# A nanobody against a DUF3791 domain-containing protein, swap by swap

The surface this nanobody covers is mostly helical, with aromatic and aliphatic side chains bordered by charged ones. It belongs to a DUF3791 domain-containing protein from Bacillota, and the sequence may be just one domain of it.

Target: MSQTLQFKVFCIEQYKNKHNMTGAETMKRFKEYGVFNYLGSFFDVLHSTGAKYIVEDIDMFIAARQ

Starting nanobody: QVQLVESGGGLVQAGDSLRLACAASGITLRRYVVGWFRQAPGKEREYIARISFSGKITYYADSVKGRYTISRDNAKNTAYLQMNSLKPEDTANYYCAAERGDPNGTLEEDYDYWGQGTQVTVSS

A model of the two together, with the target as the first chain:
């Protein structure tokens, strides 16, 4: 499994667990707001940062785009 | 109207530290990714650092990694760049900029708002 795919799965798992969503619902929301494009510019740092900062940042990113 | 205003630049000796501030008005900076750029005389503008919405996730260019620390204080609508172990080659105009978080954040075209710049000069 590529590092890119592993990172995407990690982000989906962390987000869905915090929001009590399914993986499919989470993927749909990430595609709607372009979450993976945003996270791509921080990829190496995000991989090492841990769960609580990643979901917080995604939430703030989605809120800023609404 | 939107303004980003850099401050804290100046003349320092090699090995010194400086802290730049980027104060925003007209926008709520917490809704933006903040980046720092620099431009030395006769050179193209260089992207050097960016900080995520939460302030907890950062990126640094290799030229400054380990020496510079970007931070933000969303309550003060301000971002900062701590520059340590300064070298003469760090001499440049330093600019802060804000973008909505599009993933092409290394390109000047992706940043919506720019400061006027603050000069940092490092003598040997």
């Amino acid at each position: 499994m590529s590092q890119t795919l592993q990172f995407k799965v990690f982000c989906i798992e962390q987000y869905k667990n915090k929001h009590n969503m399914t993986g499919a619902e989470t993927m749909k929301r990430f595609k709607e707001y372009g979450v993976f494009n945003y996270l791509g510019s921080f990829f190496d740092v995000l991989h090492s940062t841990g769960a609580k900062y990643i979901v917080e940042d995604i939430d703030m990113f989605i809120a800023a785009r609404q | 109207q939107v303004q980003l205003v850099e401050s804290g630049g100046g003349l320092v000796q090699a090995g010194d530290s400086l802290r730049l501030a980027c104060a925003a008005s007209g926008i709520t900076l917490r809704r933006y990714v903040v980046g720092w750029f620099r431009q030395a005389p006769g050179k193209e503008r260089e992207y050097i650092a960016r900080i995520s919405f939460s302030g907890k996730i950062t990126y640094y260019a290799d030229s400054v990694k380990g020496r510079y620390t970007i931070s933000r204080d969303n309550a003060k609508n301000t971002a900062y760049l701590q520059m340590n172990s300064l070298k003469p080659e760090d001499t440049a105009n330093y600019y802060c900029a804000a973008e909505r978080g599009d993933p092409n954040g290394t390109l000047e075209e992706d940043y919506d708002y720019w400061g006027q710049g603050t000069q940092v000069t490092v003598s040997s």

Numbering runs sequentially along each chain, without an antibody scheme. Structures and binding outcomes here are all predictions from a computed interface, not measurements.

At the outset, CDR2 lies across the target's Y38, F42, L46, M60 and F61, with polar links to its E56 and D57. CDR1 reaches the target's Y38 and A64, and CDR3 its N37 and R65. Each design is compared with its parent, the best sequence up to that point.

## 1. T58K

T58, in the binder's CDR2, only grazes the target's F42 and V45. With lysine there, predicted affinity is higher, and this design becomes the parent. K58 keeps just a glancing touch on V45, so direct contacts do not explain the gain.

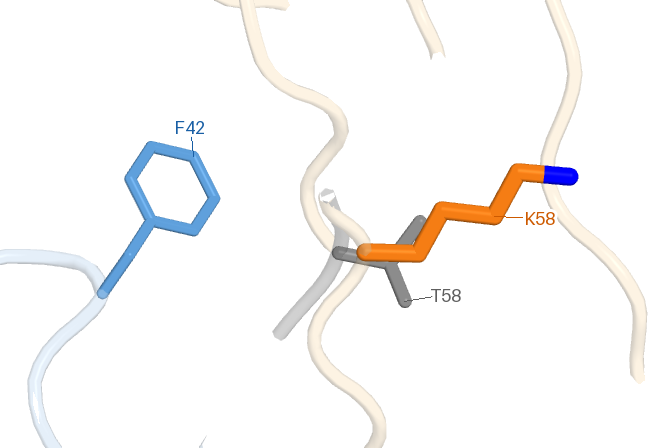
T58K beside the target's F42, with the old side chain in gray, the new one in orange and target residues in blue. Here and below, any dashes link polar atoms that lie close in one sampled model; the text follows the consensus of the predictions, so the two can differ.

## 2. S52F

The binder's S52, in CDR2, rests on the target's F42 and hydrogen-bonds to its D57. Phenylalanine is expected to enhance affinity, and it is carried forward. The ring reaches the target's Y38, F42, V45 and L46. Covering that hydrophobic patch probably outweighs the loss of the hydrogen bonds to D57 from this serine and the neighboring S54.

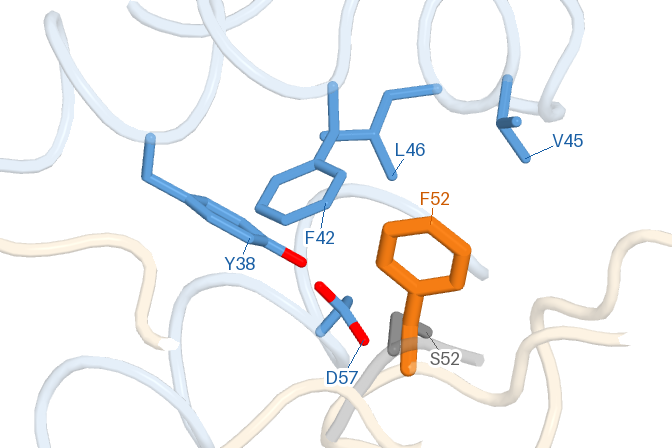
S52F with the target's Y38, F42, V45, L46 and D57.

## 3. I57T

Further along CDR2, I57 nestles among the target's L46, T49, Y53, I54 and D57. The threonine design is far less likely to bind, by the model, and isoleucine stays. T57 hydrogen-bonds to the target's T49 and touches V45 and L46, but no longer reaches Y53, I54 or D57. In this parent, one polar link seems a poor trade for that packing.

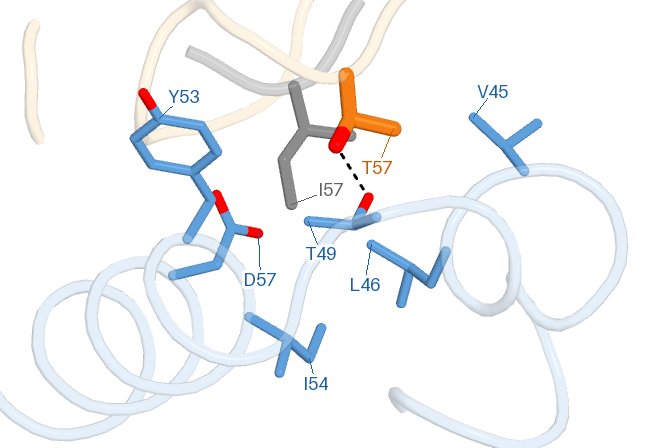
I57T with the target's V45, L46, T49, Y53, I54 and D57.

## 4. V33L

V33 in CDR1 now leans on the target's F42. Leucine makes predicted affinity much higher and joins the parent. L33 touches the same ring, while the binder's R50 also settles against F42, and its P103 against S41 and F42. The extra carbon may let all three loops close more snugly around the ring, although a few contacts with the target's D57 and R65 lapse.

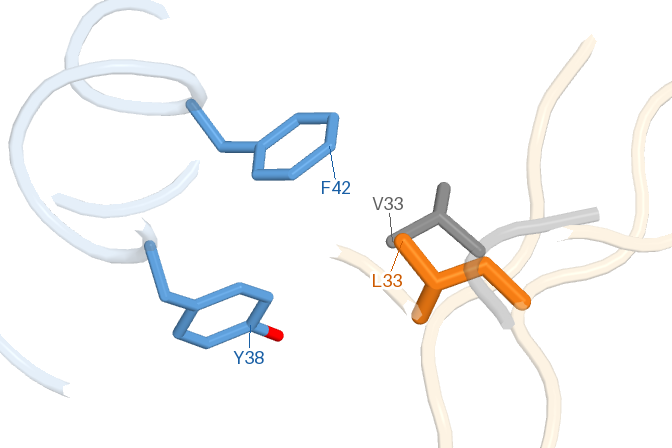
V33L with the target's Y38 and F42.

## 5. K56V

The binder's K56, in CDR2, lies along the target's Y53 and forms a salt bridge with its E56. Swapping in valine is expected to reduce affinity, so lysine is retained. V56 still touches Y53 but cannot pair with the glutamate, and the binder's I57 loses its own contact with Y53. Either loss could contribute.

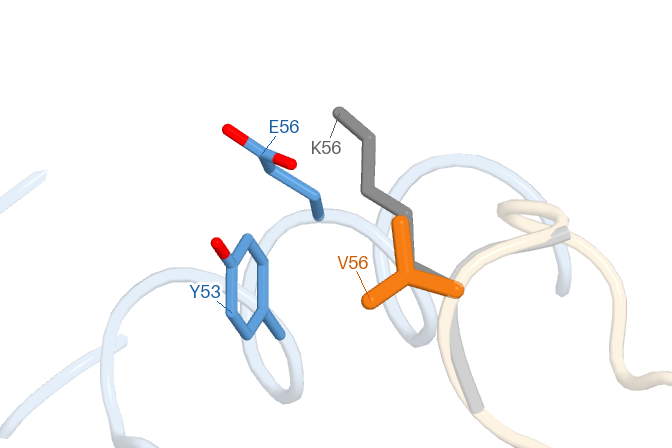
K56V with the target's Y53 and E56.

## 6. F52M

The binder's F52 spans the target's Y38, F42, V45 and L46. Predicted affinity is much lower with methionine, and the parent stands. M52 reaches the same four residues, so the identity of its partners does not account for the drop. A flat, rigid ring presumably fills this space better than a slender, flexible chain.

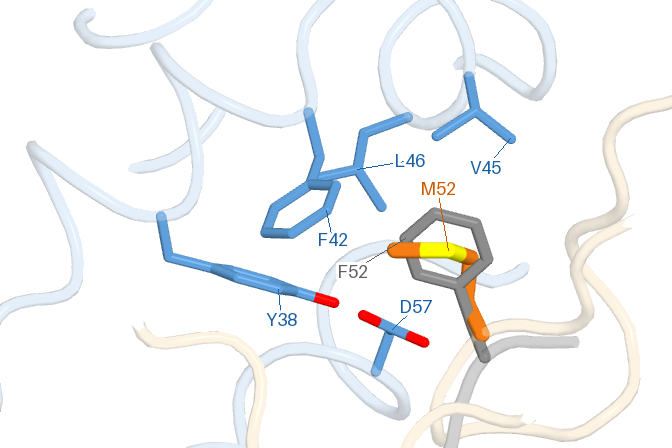
F52M with the target's Y38, F42, V45, L46 and D57.

## 7. L33Y

Back in CDR1, L33 sits against the target's F42. By the model, the tyrosine version is far less likely to bind, and it is set aside. It yields no reliable bound structure, leaving no contacts to interpret. A large ring with a polar tip may simply not fit here.

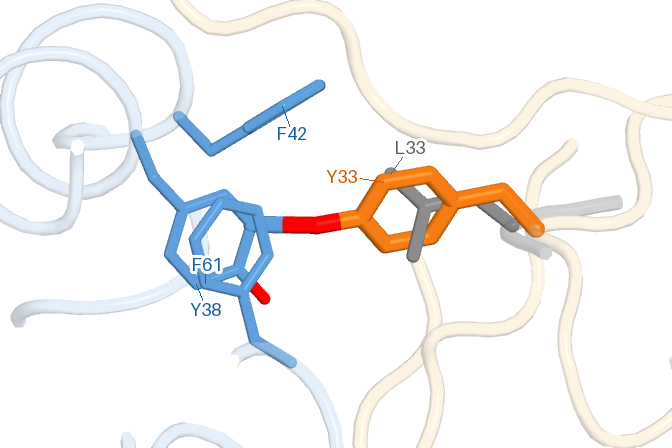
L33Y with the target's Y38, F42 and F61.

## 8. L33G

This swap removes the side chain that the binder's L33 lays against the target's F42. It is expected to reduce affinity sharply, so leucine remains. Again the model cannot place the nanobody with confidence. Glycine could leave a cavity and loosen the backbone. Taken together, the four residues tried here suggest a need for a medium-sized aliphatic side chain.

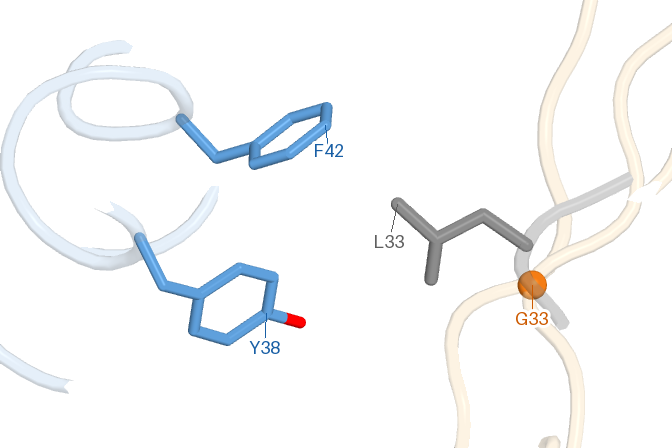
L33G with the target's Y38 and F42.

## 9. G101Y

G101 in CDR3 skims the target's Y38, F42, F61 and R65. With tyrosine, predicted affinity falls a long way, and glycine is kept.

Yet the new contacts look attractive. Y101 lies against the target's Y38, S41, F42 and F61, and hydrogen-bonds to S41, R65 and the backbone of N37 and Y38. Meanwhile, the binder's P103 comes away from S41 and F42. The ring may displace existing packing or strain a loop shape that depends on glycine.

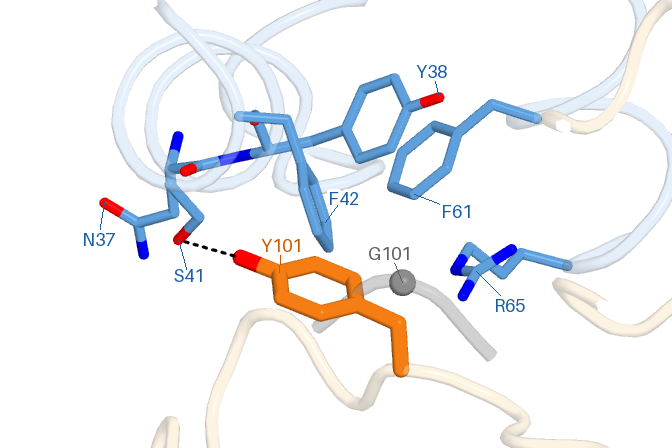
G101Y with the target's N37, Y38, S41, F42, F61 and R65.

## 10. R100M

The binder's R100, in CDR3, makes a backbone hydrogen bond to the target's R65, with the two positive charges close together. Methionine leaves predicted affinity about the same and is not adopted. M100 preserves that bond and rests against the target's A64 and R65. Any relief from repulsion may be small, or offset as the binder's F53 loses its backbone bond to the target's D57.

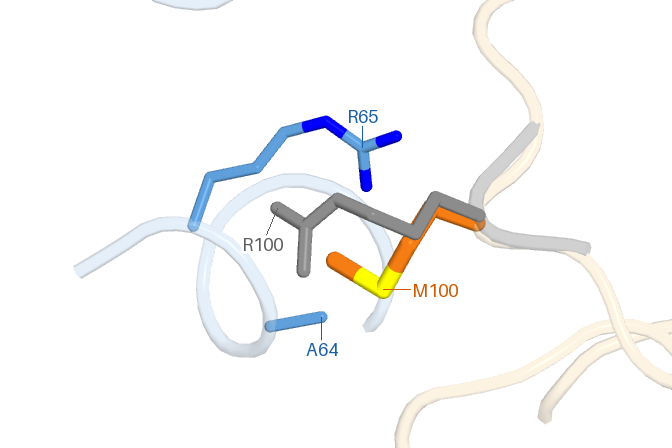
R100M with the target's A64 and R65.

## 11. F53L

F53 in CDR2 contacts the target's Y38, M60 and F61, while its backbone hydrogen-bonds to the target's D57. The leucine design is much less likely to bind, by the model, so phenylalanine stays. L53 keeps the hydrogen bond and still meets M60 and F61, but falls short of Y38. Bridging the target's two aromatic residues apparently takes the larger side chain.

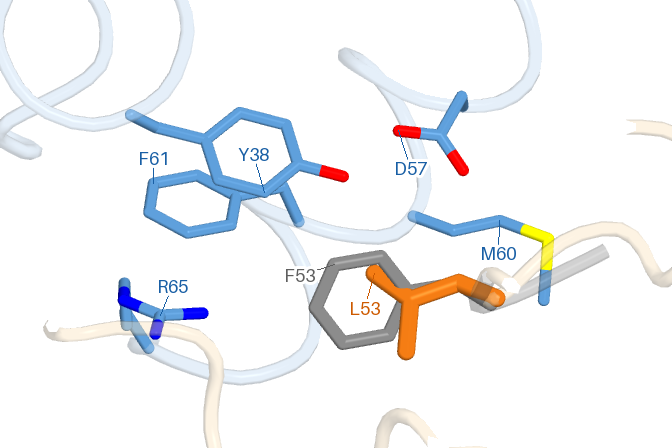
F53L with the target's Y38, D57, M60, F61 and R65.

## 12. R31N/I57T

R31 in CDR1 touches the target's A64 and hydrogen-bonds to its backbone, while I57 in CDR2 contacts the target's L46, T49, Y53 and D57. Together, the swaps are expected to leave affinity essentially unchanged, and neither is taken up.

N31 touches A64 without the hydrogen bond. T57 meets the target's V45 and bonds to T49, and the binder's K56 loses its salt bridge. Threonine was costly in design 3, but both the parent and the accompanying swap differ here, so the cause of this milder result is unclear.

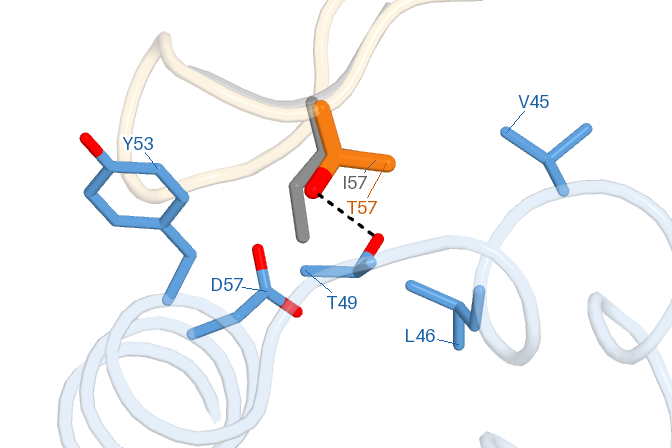
The I57T swap with the target's V45, L46, T49, Y53 and D57.

## 13. D102G

D102 in CDR3 only brushes the target's N37 and R65 in this parent. Predicted affinity is lower with glycine, and the aspartate is retained. G102 grazes the target's S41 and F42 instead, and the binder's P103 trades its packing against those two for a backbone hydrogen bond to S41. Aspartate may help shape the loop, or offer a useful negative charge near R65.

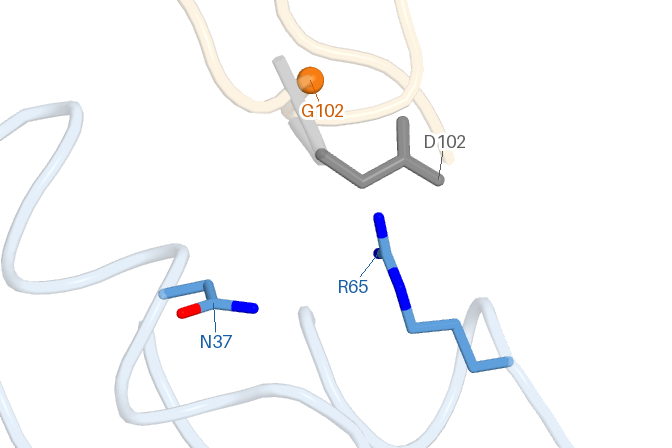
D102G with the target's N37 and R65.

## 14. S54N/I57T

Both swaps fall in CDR2, where S54 touches the target's E56, and I57 its L46, T49, Y53 and D57. The pair is expected to enhance affinity, and both enter the parent.

N54 contacts the target's E56 and D57, hydrogen-bonding to D57 through both side chain and backbone, and also to the backbone of the target's Y53. T57 lies against the target's V45 and L46 and bonds to T49. This polar network plausibly outweighs two losses: the binder's K56 salt bridge and its F52 contact with the target's Y38. S54N is never tried alone, so the gain belongs to the pair.

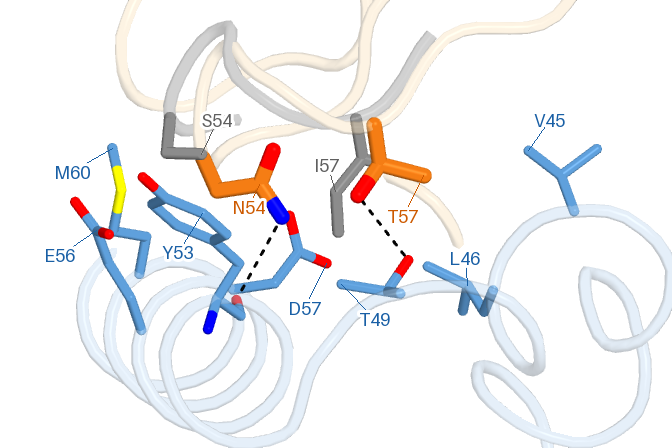
S54N/I57T with the target's V45, L46, T49, Y53, E56, D57 and M60.

## 15. D102Y

The binder's D102 still makes only light contact with the target's N37 and R65. Tyrosine makes the design less likely to bind, by the model, and is dropped. Despite its size, Y102 merely skims the target's G34, N37 and R65. As with glycine, losing aspartate's charge or its influence on the loop could be responsible, though the contacts do not settle it.

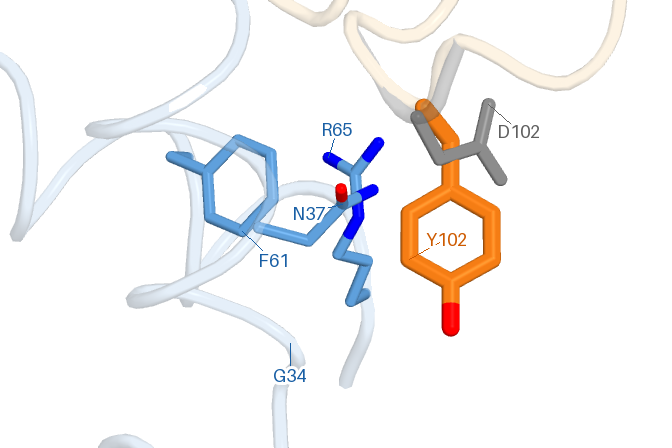
D102Y with the target's G34, N37, F61 and R65.

## 16. F52S/D102A

The binder's F52 covers the target's F42, V45 and L46, and its D102 sits at the fringe near N37 and R65. With both replaced, predicted affinity is far lower, and the parent is unchanged. No trustworthy complex emerges. Earlier designs favor the parent's residue at each position, so both swaps may contribute, but their shares cannot be separated.

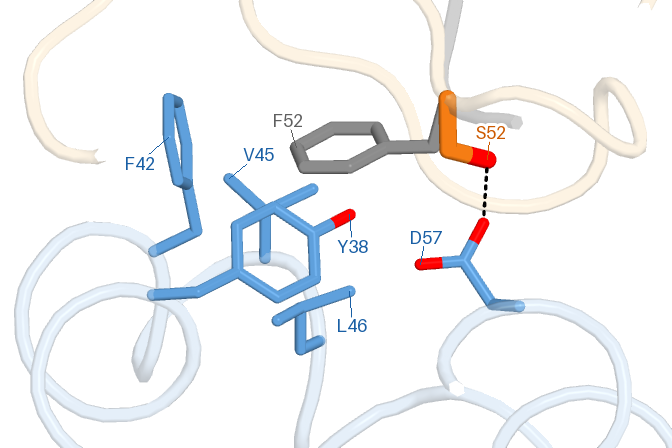
The F52S swap with the target's Y38, F42, V45, L46 and D57.

## 17. K56F

The binder's K56 now lies against the target's Y53 without a salt bridge. Phenylalanine brings no appreciable change in predicted affinity, so lysine stays. F56 touches the same tyrosine. Unlike valine in design 5, it has no ion pair to forfeit, and its larger surface may substitute better for lysine's long chain.

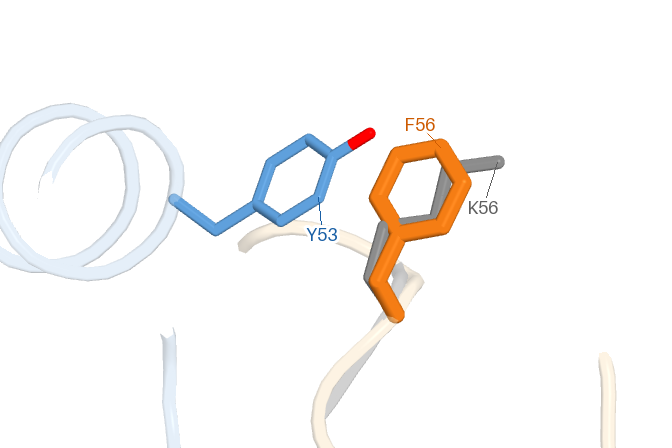
K56F with the target's Y53.

## What this target wants from a binder

The best overall is design 14, carrying V33L/S52F/S54N/I57T/T58K. Its predicted affinity is much higher than the starting nanobody's, and its interface is modelled with confidence.

Final nanobody: QVQLVESGGGLVQAGDSLRLACAASGITLRRYLVGWFRQAPGKEREYIARIFFNGKTKYYADSVKGRYTISRDNAKNTAYLQMNSLKPEDTANYYCAAERGDPNGTLEEDYDYWGQGTQVTVSS

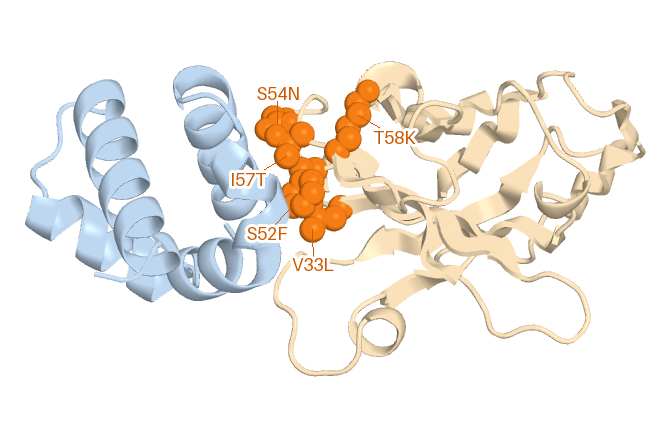
The whole final complex, with the target in pale blue, the binder in pale orange and the side chains that differ from the start as orange spheres.

The predictions favor close hydrophobic packing around the target's F42, supplied by the binder's L33, F52 and P103 with help from R50. Position 33 does best with leucine. Positions 52 and 53 both prefer phenylalanine, one covering the target's F42, V45 and L46, the other its Y38, M60 and F61.

Beside this core, the model favors hydrogen bonds from the binder's N54 and T57 to the target's D57, Y53 backbone and T49. Threonine at 57 comes out ahead only alongside N54. Lysine is preferred to threonine at binder position 58 for unclear reasons. Position 56 accepts lysine or phenylalanine against the target's Y53, and position 100 arginine or methionine beside its R65.

The predictions argue against glycine or tyrosine at binder position 33, smaller replacements for either phenylalanine, and valine at 56. In CDR3 they favor leaving G101 and D102 in place, even where a larger side chain offers more contacts.